The target is the 30 kDa subunit of NADH dehydrogenase (ubiquinone) from Desulfurobacteriaceae.

Target sequence: MLEDIKERIQEEFGFKTEPYDTNILLVHGEKEKIKDFLKFLKHSGFNYPHTISVVDYTPKGEGFQINYIIENIEEKKFVIVRVNLLEDELFIPSVCDVFPALQPHEREAWEMFGIEFVGNPRLEVMLLPEWAKGTFPLRKSYDFEKHRKEKK

Starting nanobody, numbered sequentially along the chain: ELQLVESGGGLVQAGGSLTVSCAASGSPLRGYLMGWSRQAPGKERELVAEIDPFGVTNYADTVKGRFTISRDNAKNTLYLQMNSLKPEDTAMYYCAAKRLRTRYLPPAYYWGQGTQVTVSG

Computed backbone of the complex, before any changes:
């Protein structure tokens, strides 16, 4: 039940929650804890990831808001996990090791908004080669020192 | 612009320990993926260890259990503690950093000049 998980969220993570709709709980998360929190949701029965939604607050100088929409199919309940990214730290841990189905959504957010999803699995450039984006090649496949002079 | 300067290399006996350091200036390290690579004579460079802004580490199989990467964001410094050193660990060790994206700046890569580690015996 949403009320039971609401108390556990506050106790275990200290995240603020609010009703978004009758069957939808909004959780104000933190990017440093997002992976552990999604694991907690998954083990609590919220195991169907729908999407990652991004809101661009750049006109206000506030960076980006990321929303993870996760369903408990059996109870027909939803959690929206909302994380704000600071303008000078436009990166967040990847959660594809918790919810592999979110990989295309992370790639889309990276492609559309430039949000960098850090960690495991290692994000490869799926749409364009890294060199075509004006950045250095993948760490494991290239010699860092050999390419340093070329970037200058 | 970020600049990286390695130090702490030297000659050490097999089985010994050594810590190399990477001092950063020009930008706070908090927003960077940091790593150590190495190149031995006649070999390709290889990634040794990396640490992300969230503290998650990865190691090459050849150094797991012997090497420890760490960072001190307050001192703007990256470390590599090397224990149980082997002659095969002899190499030039390079500090590397990837600035993660900001609202206004794309990712960028930075490297130091390297510090030599030589393991005898």
């Amino acid at each position: 039940m949403l009320e039971d998980i609401k108390e556990r969220i506050q106790e275990e993570f200290g995240f603020k929650t609010e009703p978004y709709d009758t069957n939808i709980l909004l959780v104000h998360g933190e990017k440093e804890k997002i992976k552990d929190f999604l694991k907690f949701l998954k083990h609590s029965g919220f195991n169907y990831p729908h999407t990652i939604s991004v809101v661009d607050y750049t006109p206000k100088g506030e960076g980006f808001q990321i929303n993870y929409i996760i369903e408990n199919i059996e109870e027909k309940k939803f959690v929206i996990v909302r994380v704000n990214l600071l303008e000078d730290e436009l990166f967040i841990p990847s959660v594809c090791d918790v919810f592999p189905a979110l990989q295309p959504h992370e790639r889309e957010a990276w492609e559309m908004f430039g949000i960098e999803f850090v960690g495991n699995p290692r994000l490869e450039v799926m749409l364009l080669p890294e060199w075509a984006k004006g950045t250095f090649p993948l760490r494991k496949s290239y010699d860092f020192e050999k390419h340093r002079k070329e970037k200058k | 612009e970020l600049q990286l300067v390695e130090s702490g290399g030297g000659l050490v006996q097999a089985g010994g320990s050594l810590t190399v350091s990477c001092a950063a200036s020009g930008s706070p390290l908090r927003g960077y993926l940091m790593g150590w690579s190495r190149q031995a004579p006649g070999k390709e460079r290889e990634l040794v260890a990396e640490i992300d802004p969230f503290g998650v580490t990865n190691y090459a199989d050849t150094v797991k259990g012997r090497f420890t990467i760490s960072r001190d964001n307050a001192k703007n410094t990256l470390y590599l503690q090397m224990n149980s050193l082997k002659p095969e660990d002899t190499a030039m060790y390079y500090c590397a950093a990837k600035r993660l994206r900001t609202r206004y700046l794309p990712p960028a890569y930075y490297w130091g000049q390297g510090t030599q580690v030589t393991v005898s015996g």

All structures and binding effects here are computed predictions that only experiments could confirm.

## Trial 1: K98E/L100H

The starting nanobody was the first template, the design to edit and compare against. In its CDR3 loop, K98 formed a salt bridge with target E116, while L100 rested against target F91, E116 and V118.

The predicted effect of K98E/L100H was negative, and the variant could not be placed reliably on the target. Glutamate probably repelled E116, and histidine may have suited the partly hydrophobic surface less well than leucine.

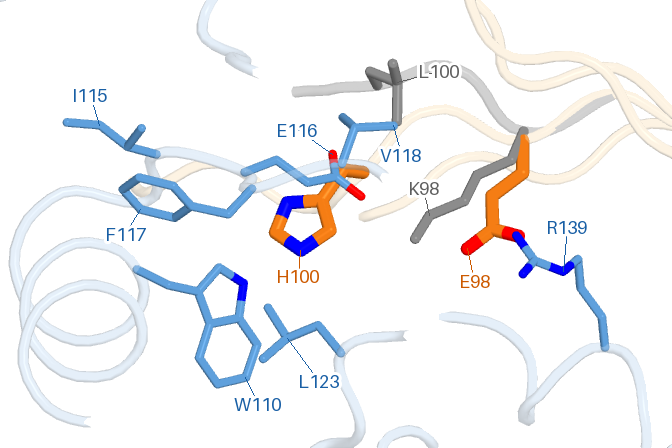
K98E/L100H overlaid on the template's pose near target E116 and V118, with old side chains gray, new ones orange and target residues blue. Throughout, dashed lines are the polar contacts of just the one model drawn; only those that persist from model to model count as bonds in the text.

## Trial 2: K98R/Y104N

This CDR3 pair changed K98, the partner of target E116, and Y104, which hydrogen-bonded to target E87.

The predicted effect was positive, making this variant the template. R98 kept the salt bridge, N104 only grazed E87, and a shift in pose brought binder P107 against target Y142 and D143. Arginine's longer reach or the loss of tyrosine's bulk may have allowed that fit.

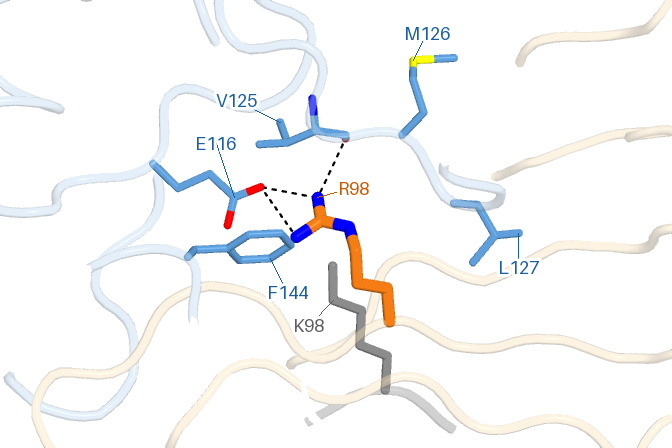
K98R beside target E116, V125 and L127.

## Trial 3: R30K/N104D

In CDR1, R30 formed salt bridges with target E32 and E89 but sat near the like charge of target K31. Binder N104 hardly reached target E87.

R30K/N104D had a neutral predicted effect and was not kept. K30 bridged only to E89, and D104 had no stable partner. The binder shifted, bringing its L33 and L47 against target W131 but losing its R103 hydrogen bond to target T58. Gains and losses plausibly cancelled.

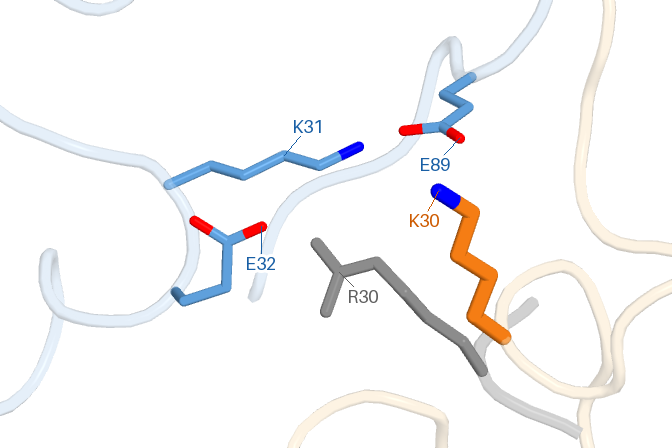
R30K near target K31, E32 and E89.

## Trial 4: A108S

A108 in CDR3 only brushed target K140, S141 and Y142.

With serine there, the predicted effect was neutral, so the template stood. S108 skimmed Y142, while binder P107 lost its contact with that residue. A small side chain at the fringe probably contributed little either way.

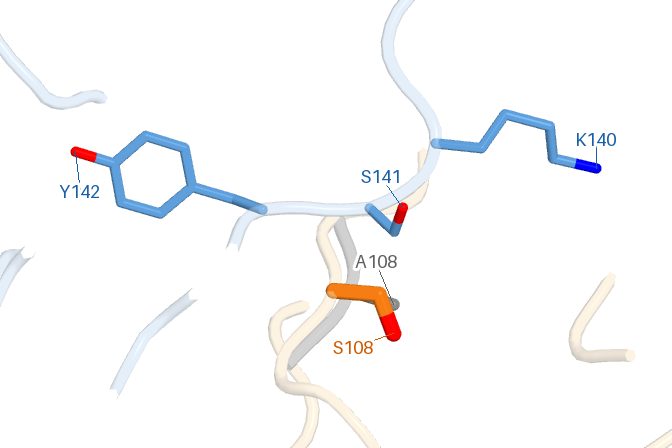
A108S beside target K140, S141 and Y142.

## Trial 5: G31L/R98K

G31 in CDR1 made minimal contact with target F91, and binder R98 held the salt bridge to target E116.

Together, the edits were neutral in predicted effect and were set aside. L31 lay against target E89 and F91, and K98 kept the bridge while touching target L127. Contacts with target G114 and D143 were lost elsewhere, perhaps offsetting the added packing.

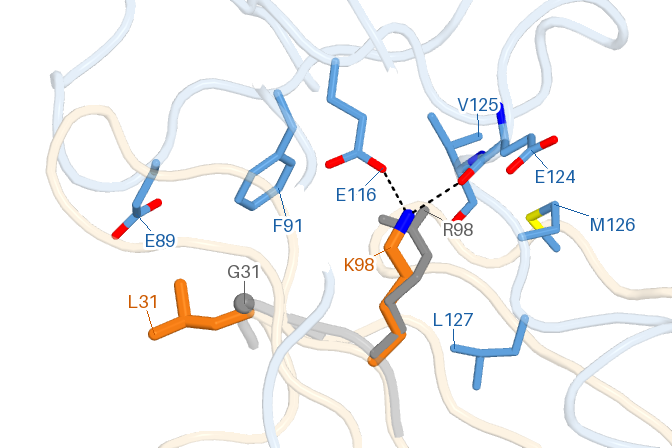
G31L/R98K with target E89, F91, E116 and L127.

## Trial 6: R30K/F54Y

Binder R30 paired with target E32 and E89. F54 in CDR2 nestled among target E32, F91, I92, P93 and V118.

The predicted effect was negative. Y54 retained those neighbors, but K30 reached only E89, and the shifted binder lost its P107 contacts and a hydrogen bond to target G114. A hydroxyl on a largely hydrophobic patch, the missing salt bridge, or both could be responsible.

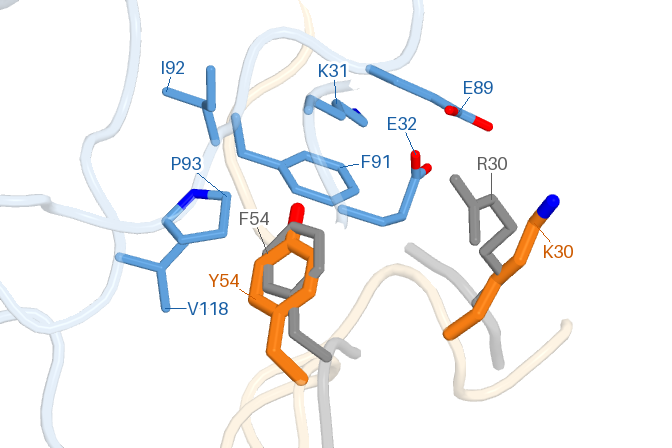
R30K/F54Y among target E32, E89, F91 and P93.

## Trial 7: P53L

P53 in CDR2 leaned against target F91.

Leucine here had a strongly negative predicted effect, leaving no dependable pose. Both residues are nonpolar, so the likely issue was shape: proline's compact ring restrains the backbone and may have positioned the binder's neighboring F54.

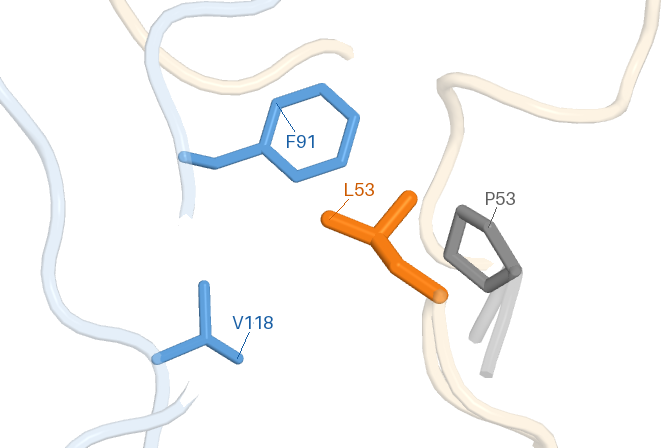
P53L near target F91 and V118.

## Trial 8: L33S/R98H

L33 in CDR1 had no consistent target contact, whereas binder R98 paired with target E116.

The predicted effect of L33S/R98H was strongly negative, and the binder's placement became uncertain. Histidine, shorter and mostly uncharged, would probably sustain the salt bridge poorly. Serine may also have removed support within the binder.

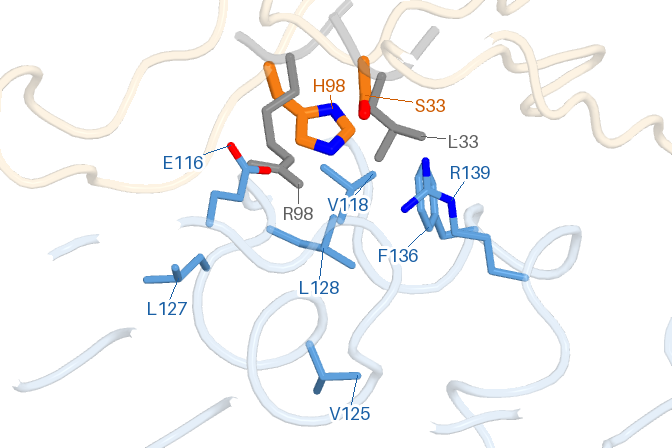
L33S/R98H with target E116, L127 and L128.

## Trial 9: T102N

T102 in CDR3 sat against target D88.

This single edit had a positive predicted effect and entered the template. N102 kept the contact and added a hydrogen bond to the D88 backbone, suggesting that its amide had suitable reach. Farther away, binder E1 gained a salt bridge with target K140, and framework residues R45 and L47 met target G134 and A132.

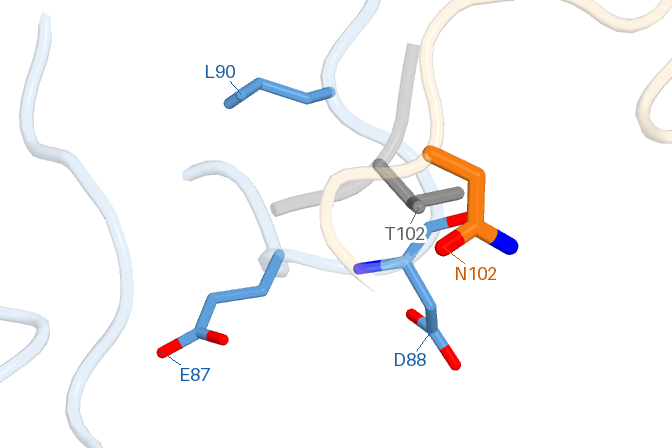
T102N beside target E87, D88 and L90.

## Trial 10: F54H/Y109H

Binder F54 covered the target patch around F91, I92, P93 and V118. Y109 in CDR3 lay against target W131 and F136.

For this pair the predicted effect was strongly negative, with no trustworthy pose. Both edits put a smaller, more polar ring against hydrophobic surface, and either could have undermined the packing.

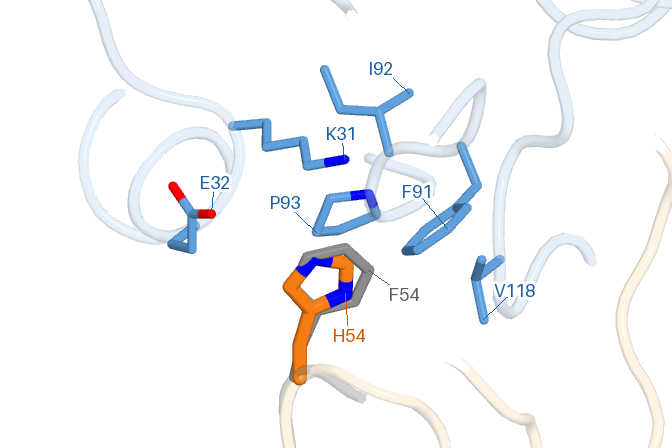
F54H overlaid on the template's pose among target F91, I92, P93 and V118.

## Trial 11: E50V/A97D

E50 in CDR2 sat near another acid, target E124. A97 in CDR3 lightly touched target W131.

Despite removing that possible repulsion, E50V/A97D had a strongly negative predicted effect and gave no clear binding arrangement. Aspartate may have been hard to accommodate at the base of CDR3, or E50 may have supported the binder's own structure.

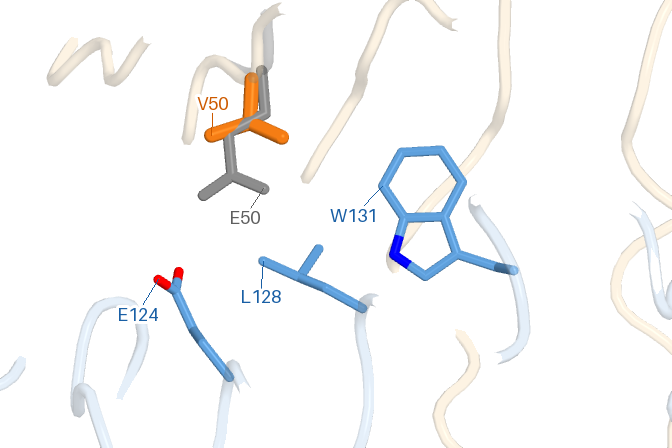
E50V overlaid on the template's pose near target E124, L128 and W131.

## Trial 12: D52Y/P107H

D52 in CDR2 touched target V118, while P107 in CDR3 rested along target Y142, D143 and F144.

The predicted effect was strongly negative. Y52 still met V118, and H107 even made a backbone hydrogen bond with Y142, but the D143 contact disappeared. Binder L100 and R103 also lost packing against target V118 and T58, respectively. The larger rings may have disturbed how the loops sat.

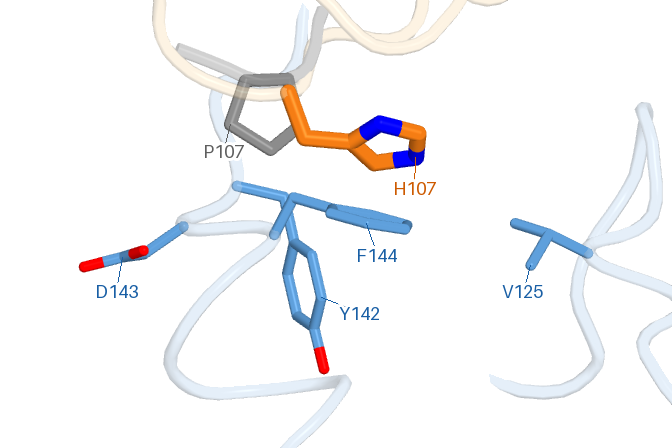
P107H beside target Y142, D143 and F144.

## Trial 13: F54M/N102E

Binder F54 occupied the hydrophobic patch around target F91, and binder N102 hydrogen-bonded to the backbone of target D88.

A strongly negative predicted effect followed, without a reliable pose. Methionine lacks phenylalanine's flat ring, while glutamate cannot donate that hydrogen bond and brings negative charge to an acidic loop. Either could explain the loss.

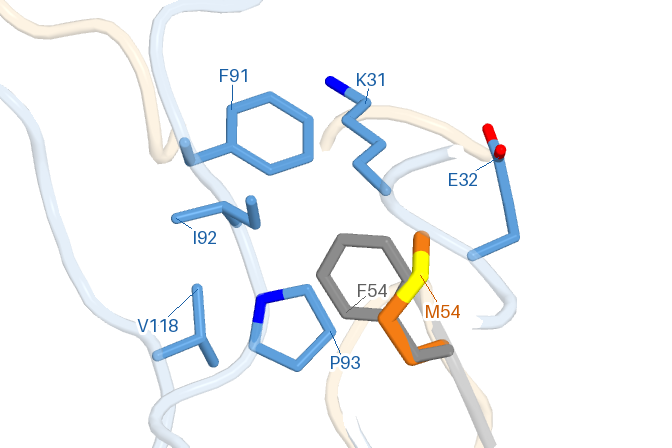
F54M overlaid on the template's pose near target F91, P93 and V118.

## Trial 14: R99N/Y110S

Neither R99 nor Y110, both in CDR3, made lasting contact with the target.

Even so, the predicted effect was strongly negative, and no convincing complex emerged. Interface contacts do not explain this, though one or both residues might have helped shape the loop.

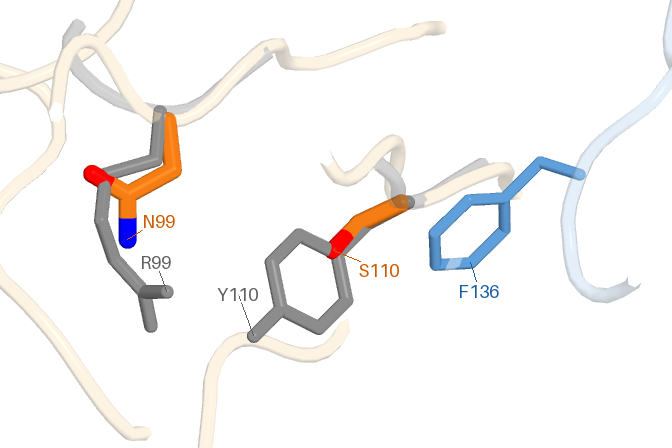
R99N/Y110S overlaid on the template's pose with target F136.

## Trial 15: M34L/A108R

M34 in CDR1 just reached target W131, and A108 in CDR3 grazed target K140.

The predicted effect was neutral, and neither edit was kept. L34 remained marginal to W131, and R108 only skirted target K140 and S141. Both positions seemed too lightly engaged to matter much.

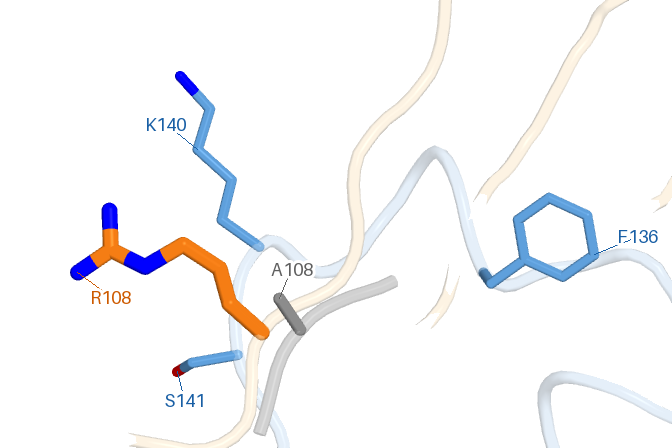
A108R near target F136, K140 and S141.

## Trial 16: N102Q

Binder N102 touched target D88 and hydrogen-bonded to its backbone.

Lengthening the side chain by one carbon had a negative predicted effect. Q102 still touched D88 but lost the hydrogen bond. Since threonine had also lacked that bond, asparagine's advantage probably lay in the precise placement of its amide.

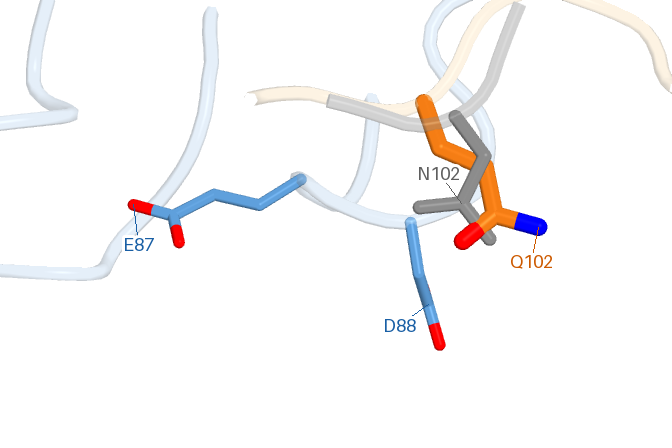
N102Q beside target E87 and D88.

## Trial 17: G31L/Y109F

Binder G31 offered almost no surface to target F91, while binder Y109 contacted target W131 and F136.

The predicted effect was positive, and both edits joined the template. In a shifted pose, L31 covered target E89 and F91, F109 kept only W131, and binder R101 regained its packing with target G114. Added hydrophobic contact may have helped, but G31L had been neutral alongside R98K, and neither edit was tested alone.

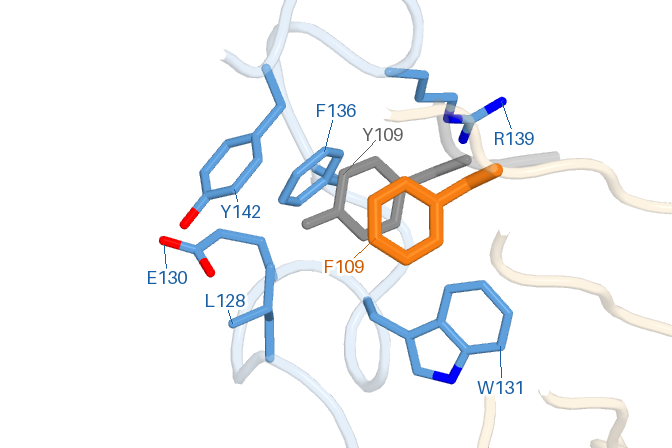
Y109F near target L128, W131 and F136.

## Trial 18: A96L/R103L

In CDR3, A96 sat against target W131. Binder R103 hydrogen-bonded to target T58, lay along target F64, and held target E87 through a salt bridge and a backbone hydrogen bond.

The two leucines had a strongly negative predicted effect, leaving the pose unresolved. Leucine cannot reproduce arginine's polar side-chain interactions, and at position 96 it may have crowded W131.

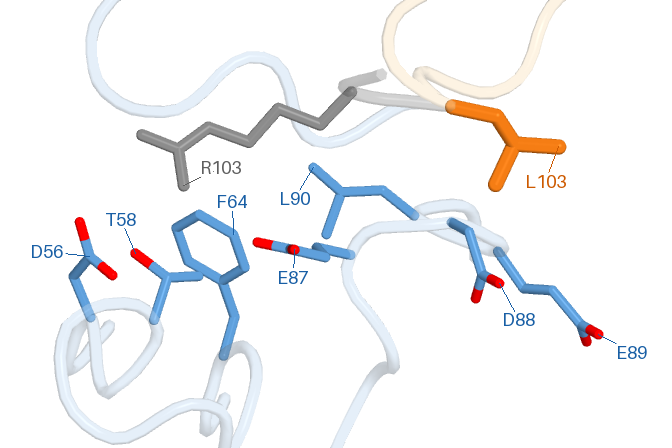
R103L overlaid on the template's pose near target T58, F64 and E87.

## What this target wants

The best design came from trial 17. It carried G31L/K98R/T102N/Y104N/Y109F, with a strongly positive predicted effect relative to the start and a confidently modelled interface.

Final sequence: ELQLVESGGGLVQAGGSLTVSCAASGSPLRLYLMGWSRQAPGKERELVAEIDPFGVTNYADTVKGRFTISRDNAKNTLYLQMNSLKPEDTAMYYCAARRLRNRNLPPAFYWGQGTQVTVSG

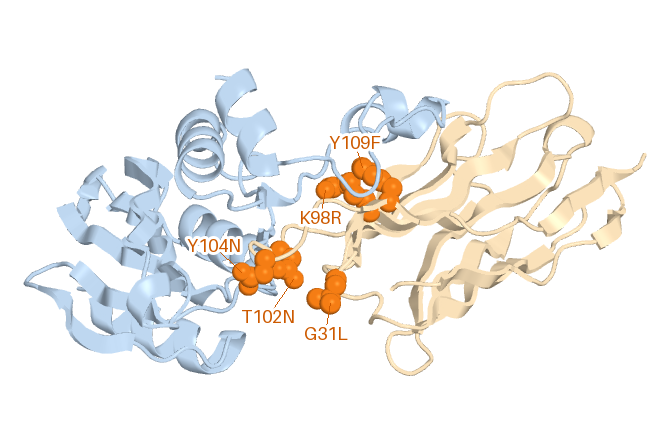
The final complex, with the target pale blue, the binder pale orange and side chains that differ from the start as orange spheres.

The predictions favor a CDR3 that meets the target's acids with positive charge and well-placed hydrogen bonds. That means arginine or lysine at 98 for target E116, asparagine at 102 for the backbone of target D88, and arginine at 103 for target T58 and E87. Binder R101 adds backbone pairing with target L90.

They also favor hydrophobic cover on two patches. Binder L31, F54 and L100 gather around target F91, with proline retained at 53, while binder A96, F109 and W111 meet target W131.

The clearest edits to avoid are P53L and N102Q, each tested alone. Paired edits argue less directly against replacing F54 or R103, losing the positive charge at 98, placing acids at 97 or 102, and adding bulk at 52, 96 or 107. Binder position 108 appears tolerant, but R99 and Y110 are best retained despite having no steady partner on the target.